The target was a bacterial putative addiction module antidote protein.

Target sequence: MPVREHRASDYLRTPEDVAAYLNAAVEEMEGDPRLLMKAFRNVAEAQGGVSALAREAGLDRVALSRSLSGRRAPRLDTLAKVAAACGVKLQFSA

Starting minibinder sequence: SDDRDPGATHTVYIQEYRDRSGNIQYRLFLEVTRPDGSTSLLGPRYEAPPEYLDEVIARLRSRAPPGAPVRVVRVPREEFRRRLRQNGFPFPQ

All structures, and all judgments of whether binding rose, fell or held, were computed rather than measured.

## Step 1: R45W and Q86A

Together, R45W and Q86A were predicted to be neutral, so the starting design remained the baseline. In the binder's fourth strand, R45 paired backbone to backbone with target H6 and lay against it, and tryptophan did both too. In the second helix, alanine only grazed target L35 and K38, as glutamine had. Binder F89 and P90 lost some packing at no evident cost.

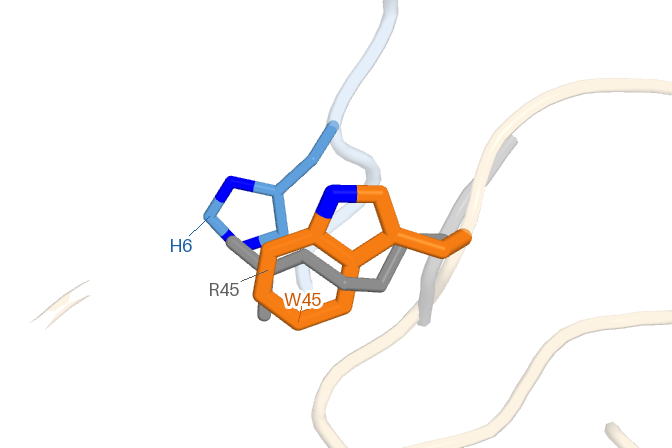
R45W beside target H6, with the old binder laid onto the new pose; close-ups show old side chains in gray, new ones in orange and target residues in blue. In every panel, a dashed line is a polar contact in that particular model; the discussion ignores those that don't recur across predictions.

## Step 2: G88R

G88R ranked far lower and was dropped. In the binder's C-terminal loop, the backbone of G88 had hydrogen-bonded to target Y21 and N42. The variant could not be placed reliably on the target. Arginine may have been too bulky here, or unable to adopt a backbone shape open to glycine.

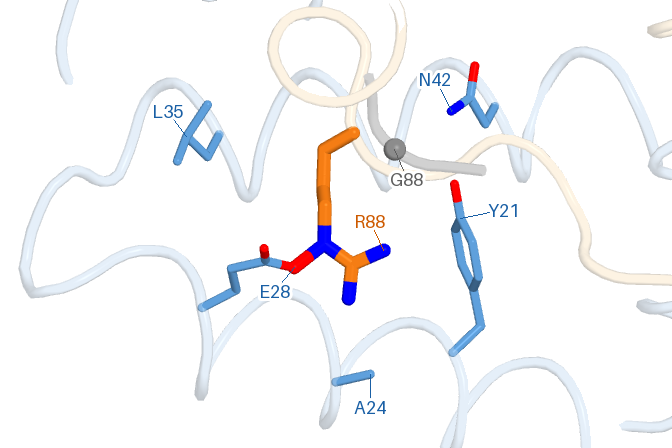
G88R with target Y21, A24, E28, L35 and N42.

## Step 3: P44N

Predicted affinity was essentially unchanged by P44N, and the baseline stayed. The loop proline just before the fourth strand had rested against target E5. Asparagine hydrogen-bonded to E5 and also reached H6 and R7. Binder Y46 gained a hydrogen bond to E5 but lost its packing against V3, which may have offset the new contacts.

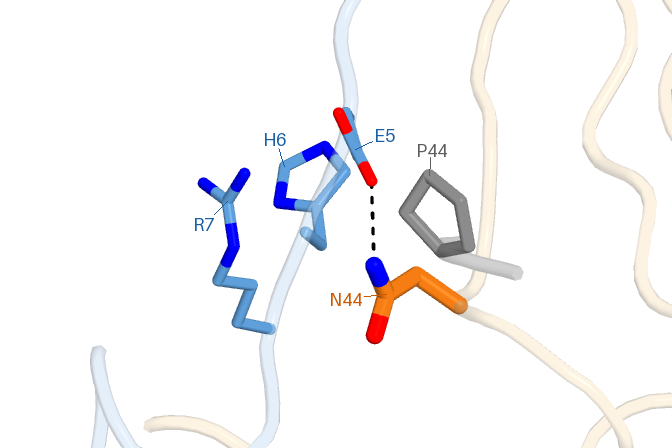
P44N with target E5, H6 and R7.

## Step 4: R45L and E55R

The pair R45L and E55R ranked level with the baseline and was not kept. Leucine preserved the backbone pairing and packing with target H6, suggesting that position 45 did not require a positive charge. Position 55, in the first helix, had no lasting target contact with either charge. Binder P92 newly touched target Y11.

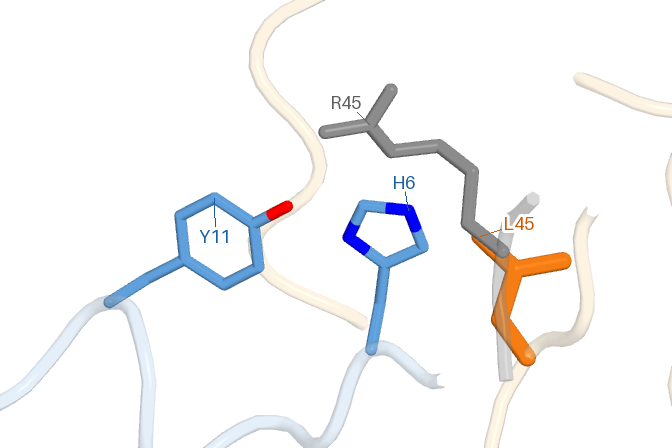
R45L with target H6 and Y11.

## Step 5: R45K and F91Y

Combining R45K with F91Y was predicted to be neutral, leaving the baseline in place. Lysine, long and positive like arginine, held the same contacts with target H6. In the C-terminal loop, F91 had leaned on target Y11, whereas tyrosine found no stable partner. That ring contact appeared dispensable.

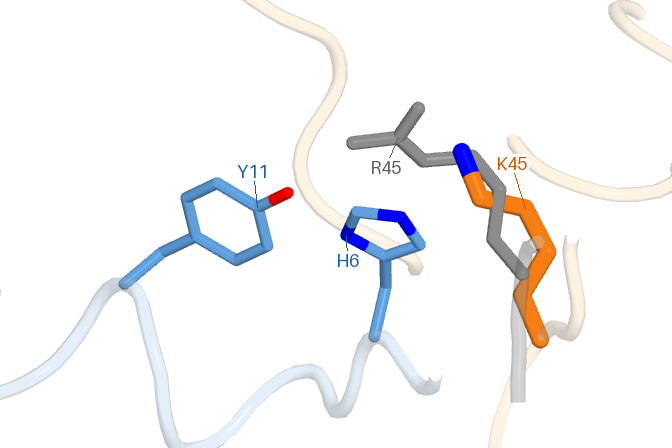
R45K with target H6 and Y11.

## Step 6: R45G and F89M

With R45G and F89M, predicted affinity was far lower, and both were discarded. No trustworthy complex emerged. Glycine removed the side chain lying against target H6 and may have loosened the strand. Methionine replaced a loop ring that had contacted target H6, R7 and Y11. Either change could have been responsible.

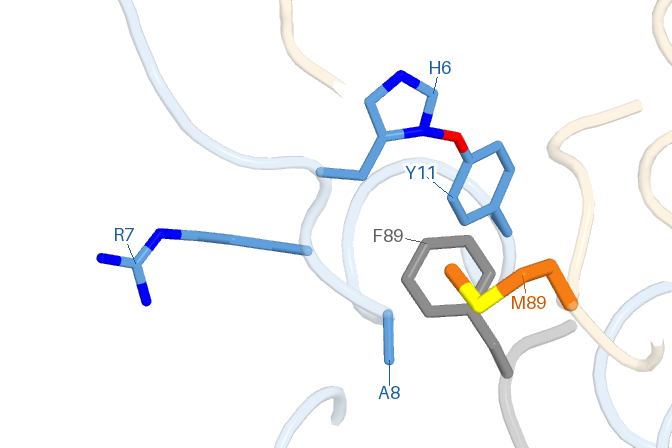
F89M with target H6, R7, A8 and Y11.

## Step 7: Y46D and F89Y

Y46D with F89Y was predicted to be strongly deleterious and was rejected. Y46, in the fourth strand, had covered target V3 and E5. Aspartate offered little surface for the valine and would have put a negative charge near the glutamate. The variant's placement was uncertain, however, and the hydroxyl added at position 89 could also have mattered.

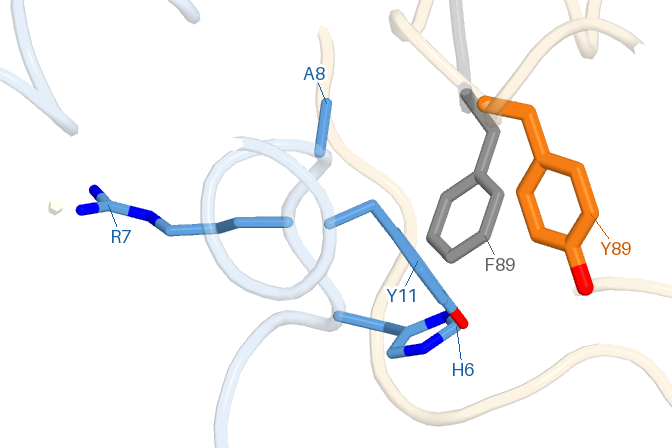
F89Y with target H6, R7, A8 and Y11.

## Step 8: R77E and P92N

R77E and P92N ranked higher and were carried into a new baseline. Neither position 77 in the second helix nor position 92 near the C terminus held a persistent target contact, before or after. Elsewhere, binder Y46 gained a hydrogen bond to target E5, and F91 settled against target E28. The benefit seemed indirect, perhaps through a tail freed from proline's constraint.

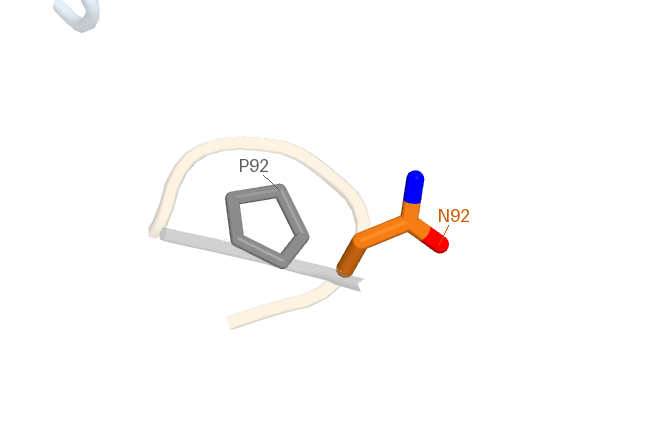
P92N, with no target residue near enough to be drawn.

## Step 9: R45D

On its own, R45D ranked far lower, and arginine was retained. The variant had no dependable binding pose. Since tryptophan, leucine and lysine had been tolerated, loss of the positive charge was an unlikely sole cause. Aspartate is short, favors strands poorly and is negative like the nearby target E5, any of which might have upset the pairing with target H6.

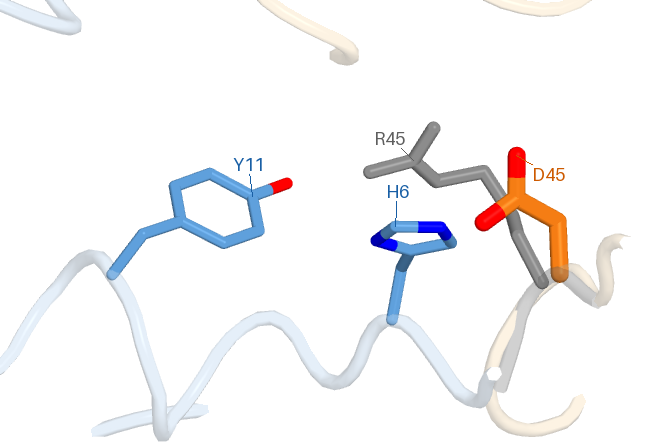
R45D with target H6 and Y11, the variant laid onto the earlier design's pose.

## Step 10: S40E and R85E

Predicted affinity fell sharply with S40E and R85E, so neither was adopted. S40, in the third strand, had only brushed target R41. R85, in the second helix, lay loosely by target E28, M29 and L35, and had formed a salt bridge with E28 in the starting design. Repulsion between E85 and E28 was plausible, but the pose was unresolved and S40E could not be excluded.

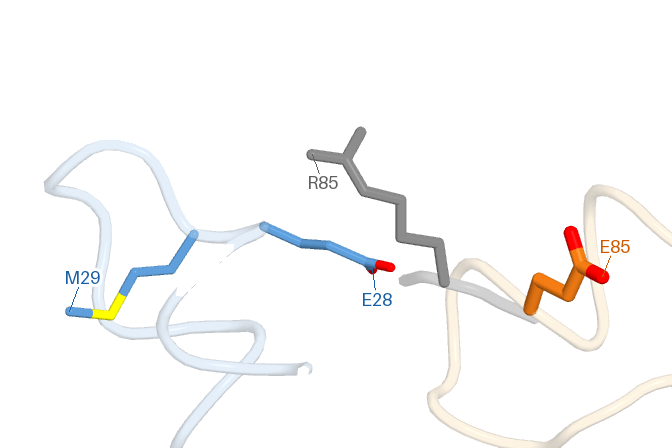
R85E with target E28 and M29.

## Step 11: R45S and N92P

R45S together with the reversion N92P was predicted to be deleterious, and the baseline stood. Serine kept the backbone pairing with target H6 but no longer lay against it. The restored proline touched target Y11, while the binder's Y46 bond to E5 and F91 packing against E28, both gained in step 8, disappeared. The small side chain, the stiffer tail or both may have been to blame.

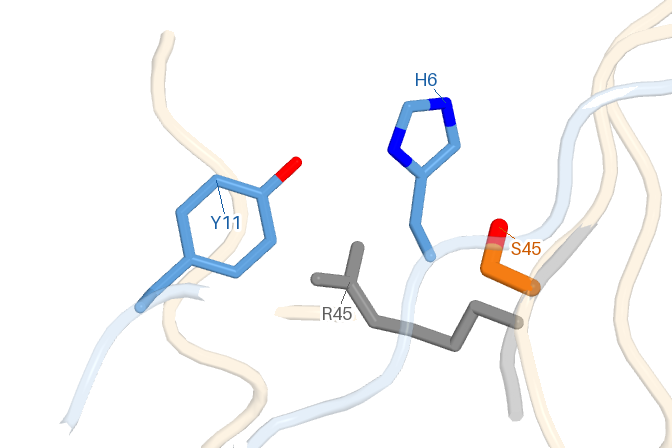
R45S with target H6 and Y11.

## Step 12: P90K and F91Y

The loop substitutions P90K and F91Y ranked lower and were set aside. P90 had nestled against target Y21 and A24; lysine traded this for a salt bridge with target E28. F91 had met E28 through packing and a backbone hydrogen bond, and tyrosine kept neither. The salt bridge apparently did not make up for these losses. F91Y had been tolerated in step 5, but on a different baseline, so the cost could not be assigned to P90K alone.

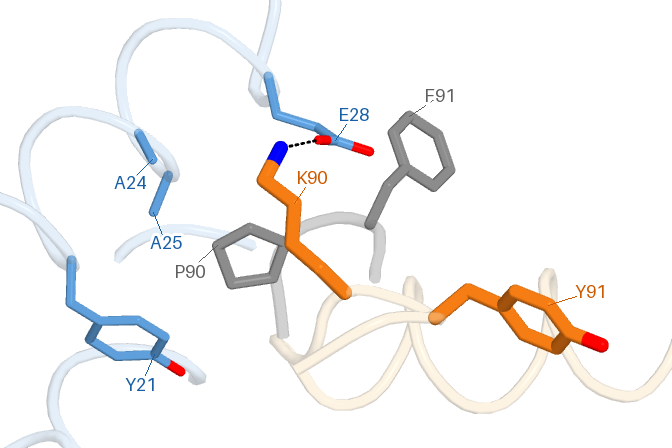
P90K and F91Y with target Y21, A24, A25 and E28.

## Step 13: Y46E and F89V

Y46E and F89V gave a much lower predicted affinity and were not retained. No convincing pose was found. Glutamate replaced a ring that covered target V3 and hydrogen-bonded to target E5, probably setting like charges side by side. Valine shrank a residue that lay against target Y11 and N42. As in step 7, the two positions could not be separated.

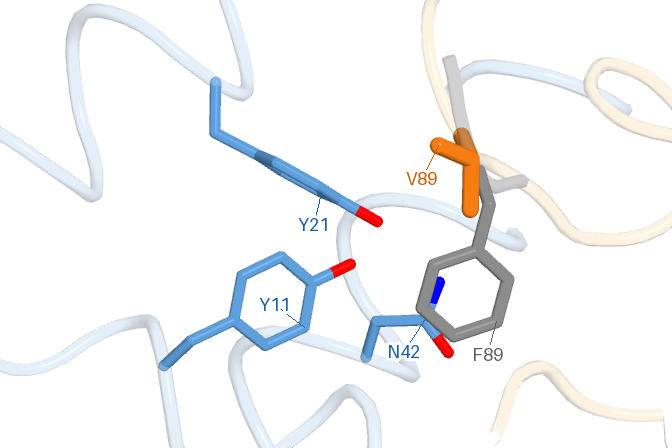
F89V with target Y11, Y21 and N42.

## Step 14: R45F and Q86E

The variant with R45F and Q86E ranked lower, leaving the baseline unchanged. Phenylalanine maintained both pairing and packing with target H6, but Q86's backbone hydrogen bond to target K38 gave way to glancing contacts. Binder P44 lost touch with target R7 and Y46 lost its bond to E5. These losses may have outweighed new packing of binder F91 against target Y11 and the separation of binder R63 from the like-charged R7.

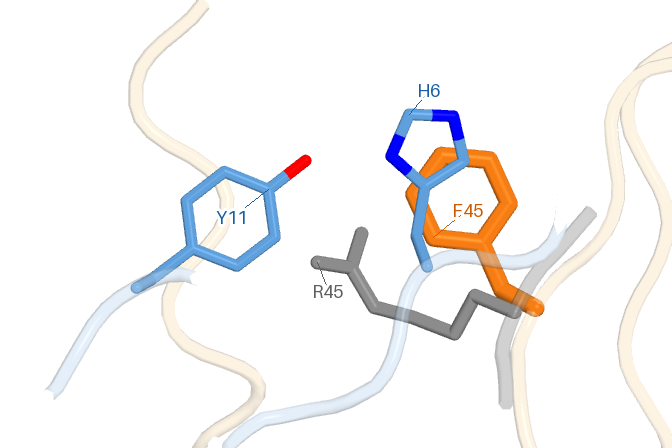
R45F with target H6 and Y11.

## Step 15: Q86E and F89I

Paired with F89I, Q86E was predicted to be beneficial, and both joined the baseline. This time E86 kept the backbone hydrogen bond to target K38, whose positive charge may have suited an acidic neighbor. Isoleucine only skimmed target Y21 and N42, where phenylalanine had pressed against Y11 and N42, and binder F91 lost its packing with target E28. The contacts did not explain the gain, but an aromatic ring at 89 was evidently not essential.

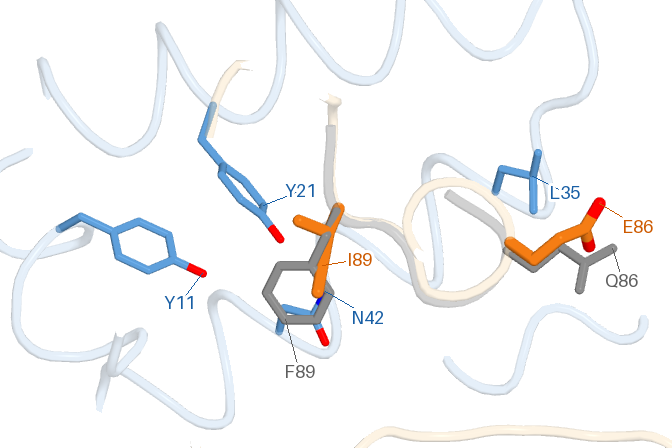
F89I and Q86E with target Y11, Y21, L35 and N42.

## Step 16: Y46N and N87G

Y46N with N87G was predicted to be highly deleterious, and both were abandoned. The binder's position became uncertain. Asparagine, though uncharged, lacked the broad ring that had covered target V3 and E5. Glycine may have destabilized the end of the second helix, where N87's backbone had hydrogen-bonded to target N42.

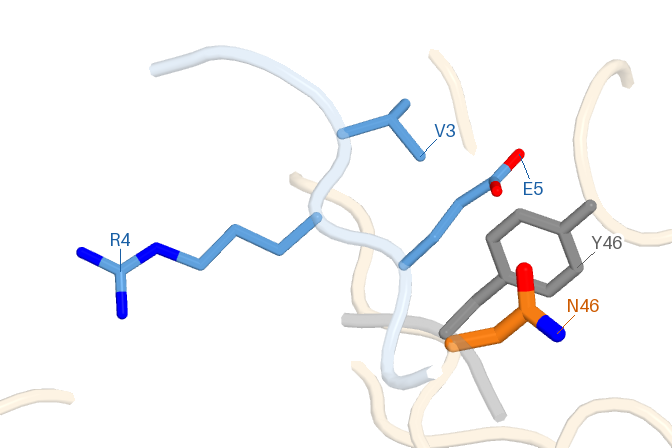
Y46N with target V3, R4 and E5, the variant laid onto the earlier design's pose.

## Step 17: L41A

Predicted affinity was higher with L41A, which entered the baseline. This loop position after the third strand had no sustained target contact as either residue. Binder T39 gained a hydrogen bond to target K38, while bonds from binder R45, Y46 and R85 to target Y11, E5 and E28, respectively, were lost. The smaller side chain may have let the loop settle differently, though the contacts gave no clear reason for the improvement.

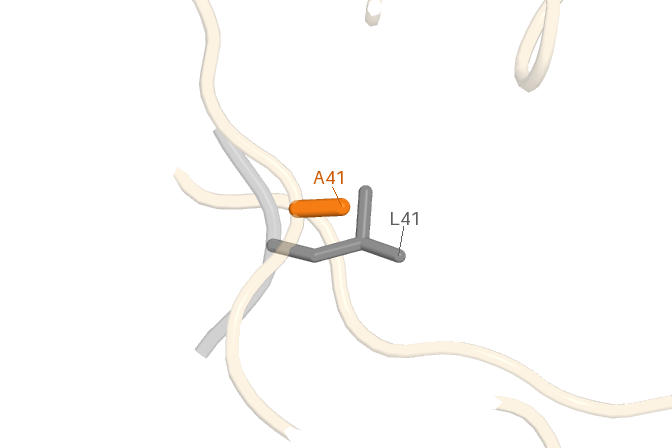
L41A, with no target residue close enough to be shown.

## Step 18: D36E and Y52F

D36E and Y52F ranked far lower and were left out. Loop residue D36 had formed a salt bridge with target R71, and Y52 in the first helix had rested on target P2 and V3. Although both substitutions were conservative, no reliable pose remained. The longer acid may have fitted R71 poorly, or the tyrosine hydroxyl may have had a structural role.

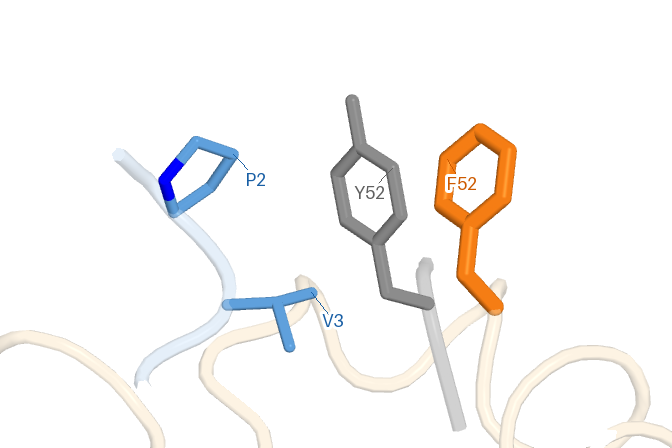
Y52F with target P2 and V3, the variant laid onto the earlier design's pose.

## Step 19: H10R and R63E

H10R and R63E were predicted to be beneficial and were both kept. Neither position 10 in the first strand nor position 63 in the first helix contacted the target consistently, before or after. Binder T39 gained a backbone hydrogen bond to target K38, L42 met target E45, and R45 regained its bond to target Y11. R63 had earlier lain near target R7, so the charge reversal may have helped, but it was not tested alone.

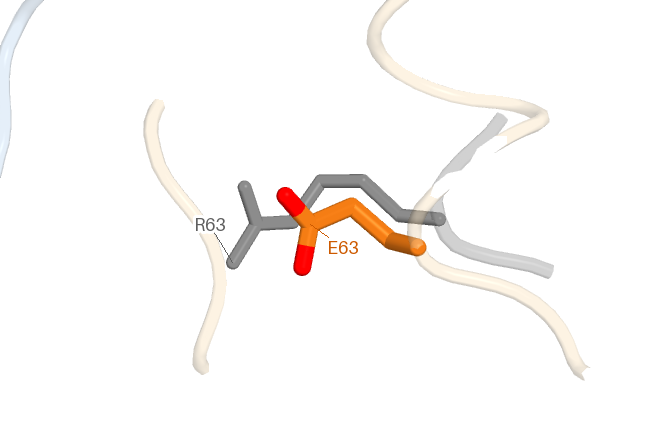
R63E, with no target residue within drawing range.

## The final design

The step 19 design was the best overall and ranked far higher than the start, with a confidently predicted interface. It carried H10R, L41A, R63E, R77E, Q86E, F89I and P92N.

Final sequence: SDDRDPGATRTVYIQEYRDRSGNIQYRLFLEVTRPDGSTSALGPRYEAPPEYLDEVIARLRSEAPPGAPVRVVRVPEEEFRRRLRENGIPFNQ

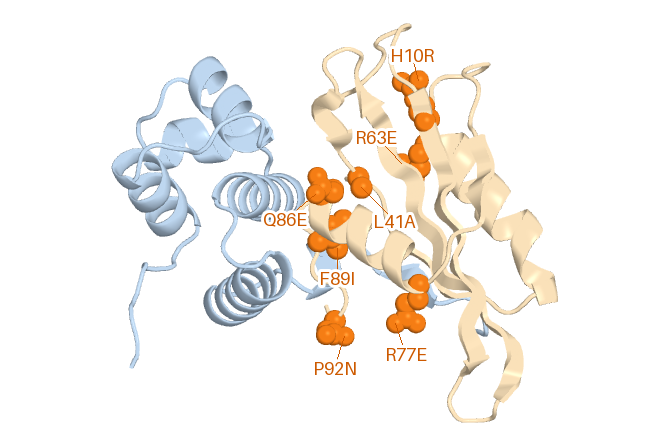
The whole final complex, with the target in pale blue, the binder in pale orange and side chains that differ from the start as orange spheres.

## What the target favored

The predictions favored a binder strand paired with the target's N-terminal strand, with the backbones of binder R45 and E47 bonded to target H6 and R4, and E47 also forming a salt bridge with R4. Position 45 accepted arginine, lysine, leucine or tryptophan. Aspartate there was strongly disfavored, and variants with glycine, serine or phenylalanine ranked lower alongside other substitutions, so size alone was no guarantee. Binder Y46, P49, Y52 and V56 covered target P2 and V3. Every variant with a smaller polar or acidic residue at 46 ranked far lower, though each carried a second change.

Against the target's helices, the predictions favored glycine at binder position 88, whose backbone bonded to target Y21 and N42, and proline at 90, against Y21, A24 and A25. Binder T39, E86 and N87 added backbone bonds to target K38, R41 and N42, while D36 lay against target R71. Bulk at 88, a lysine replacing P90 and an acid at 85 facing target E28 looked best avoided, the last two on the evidence of paired substitutions.

Most retained substitutions lay at positions without steady target contact. The predictions thus favored preserving the strand pairing and close-fitting loop while adjusting charge and flexibility around them.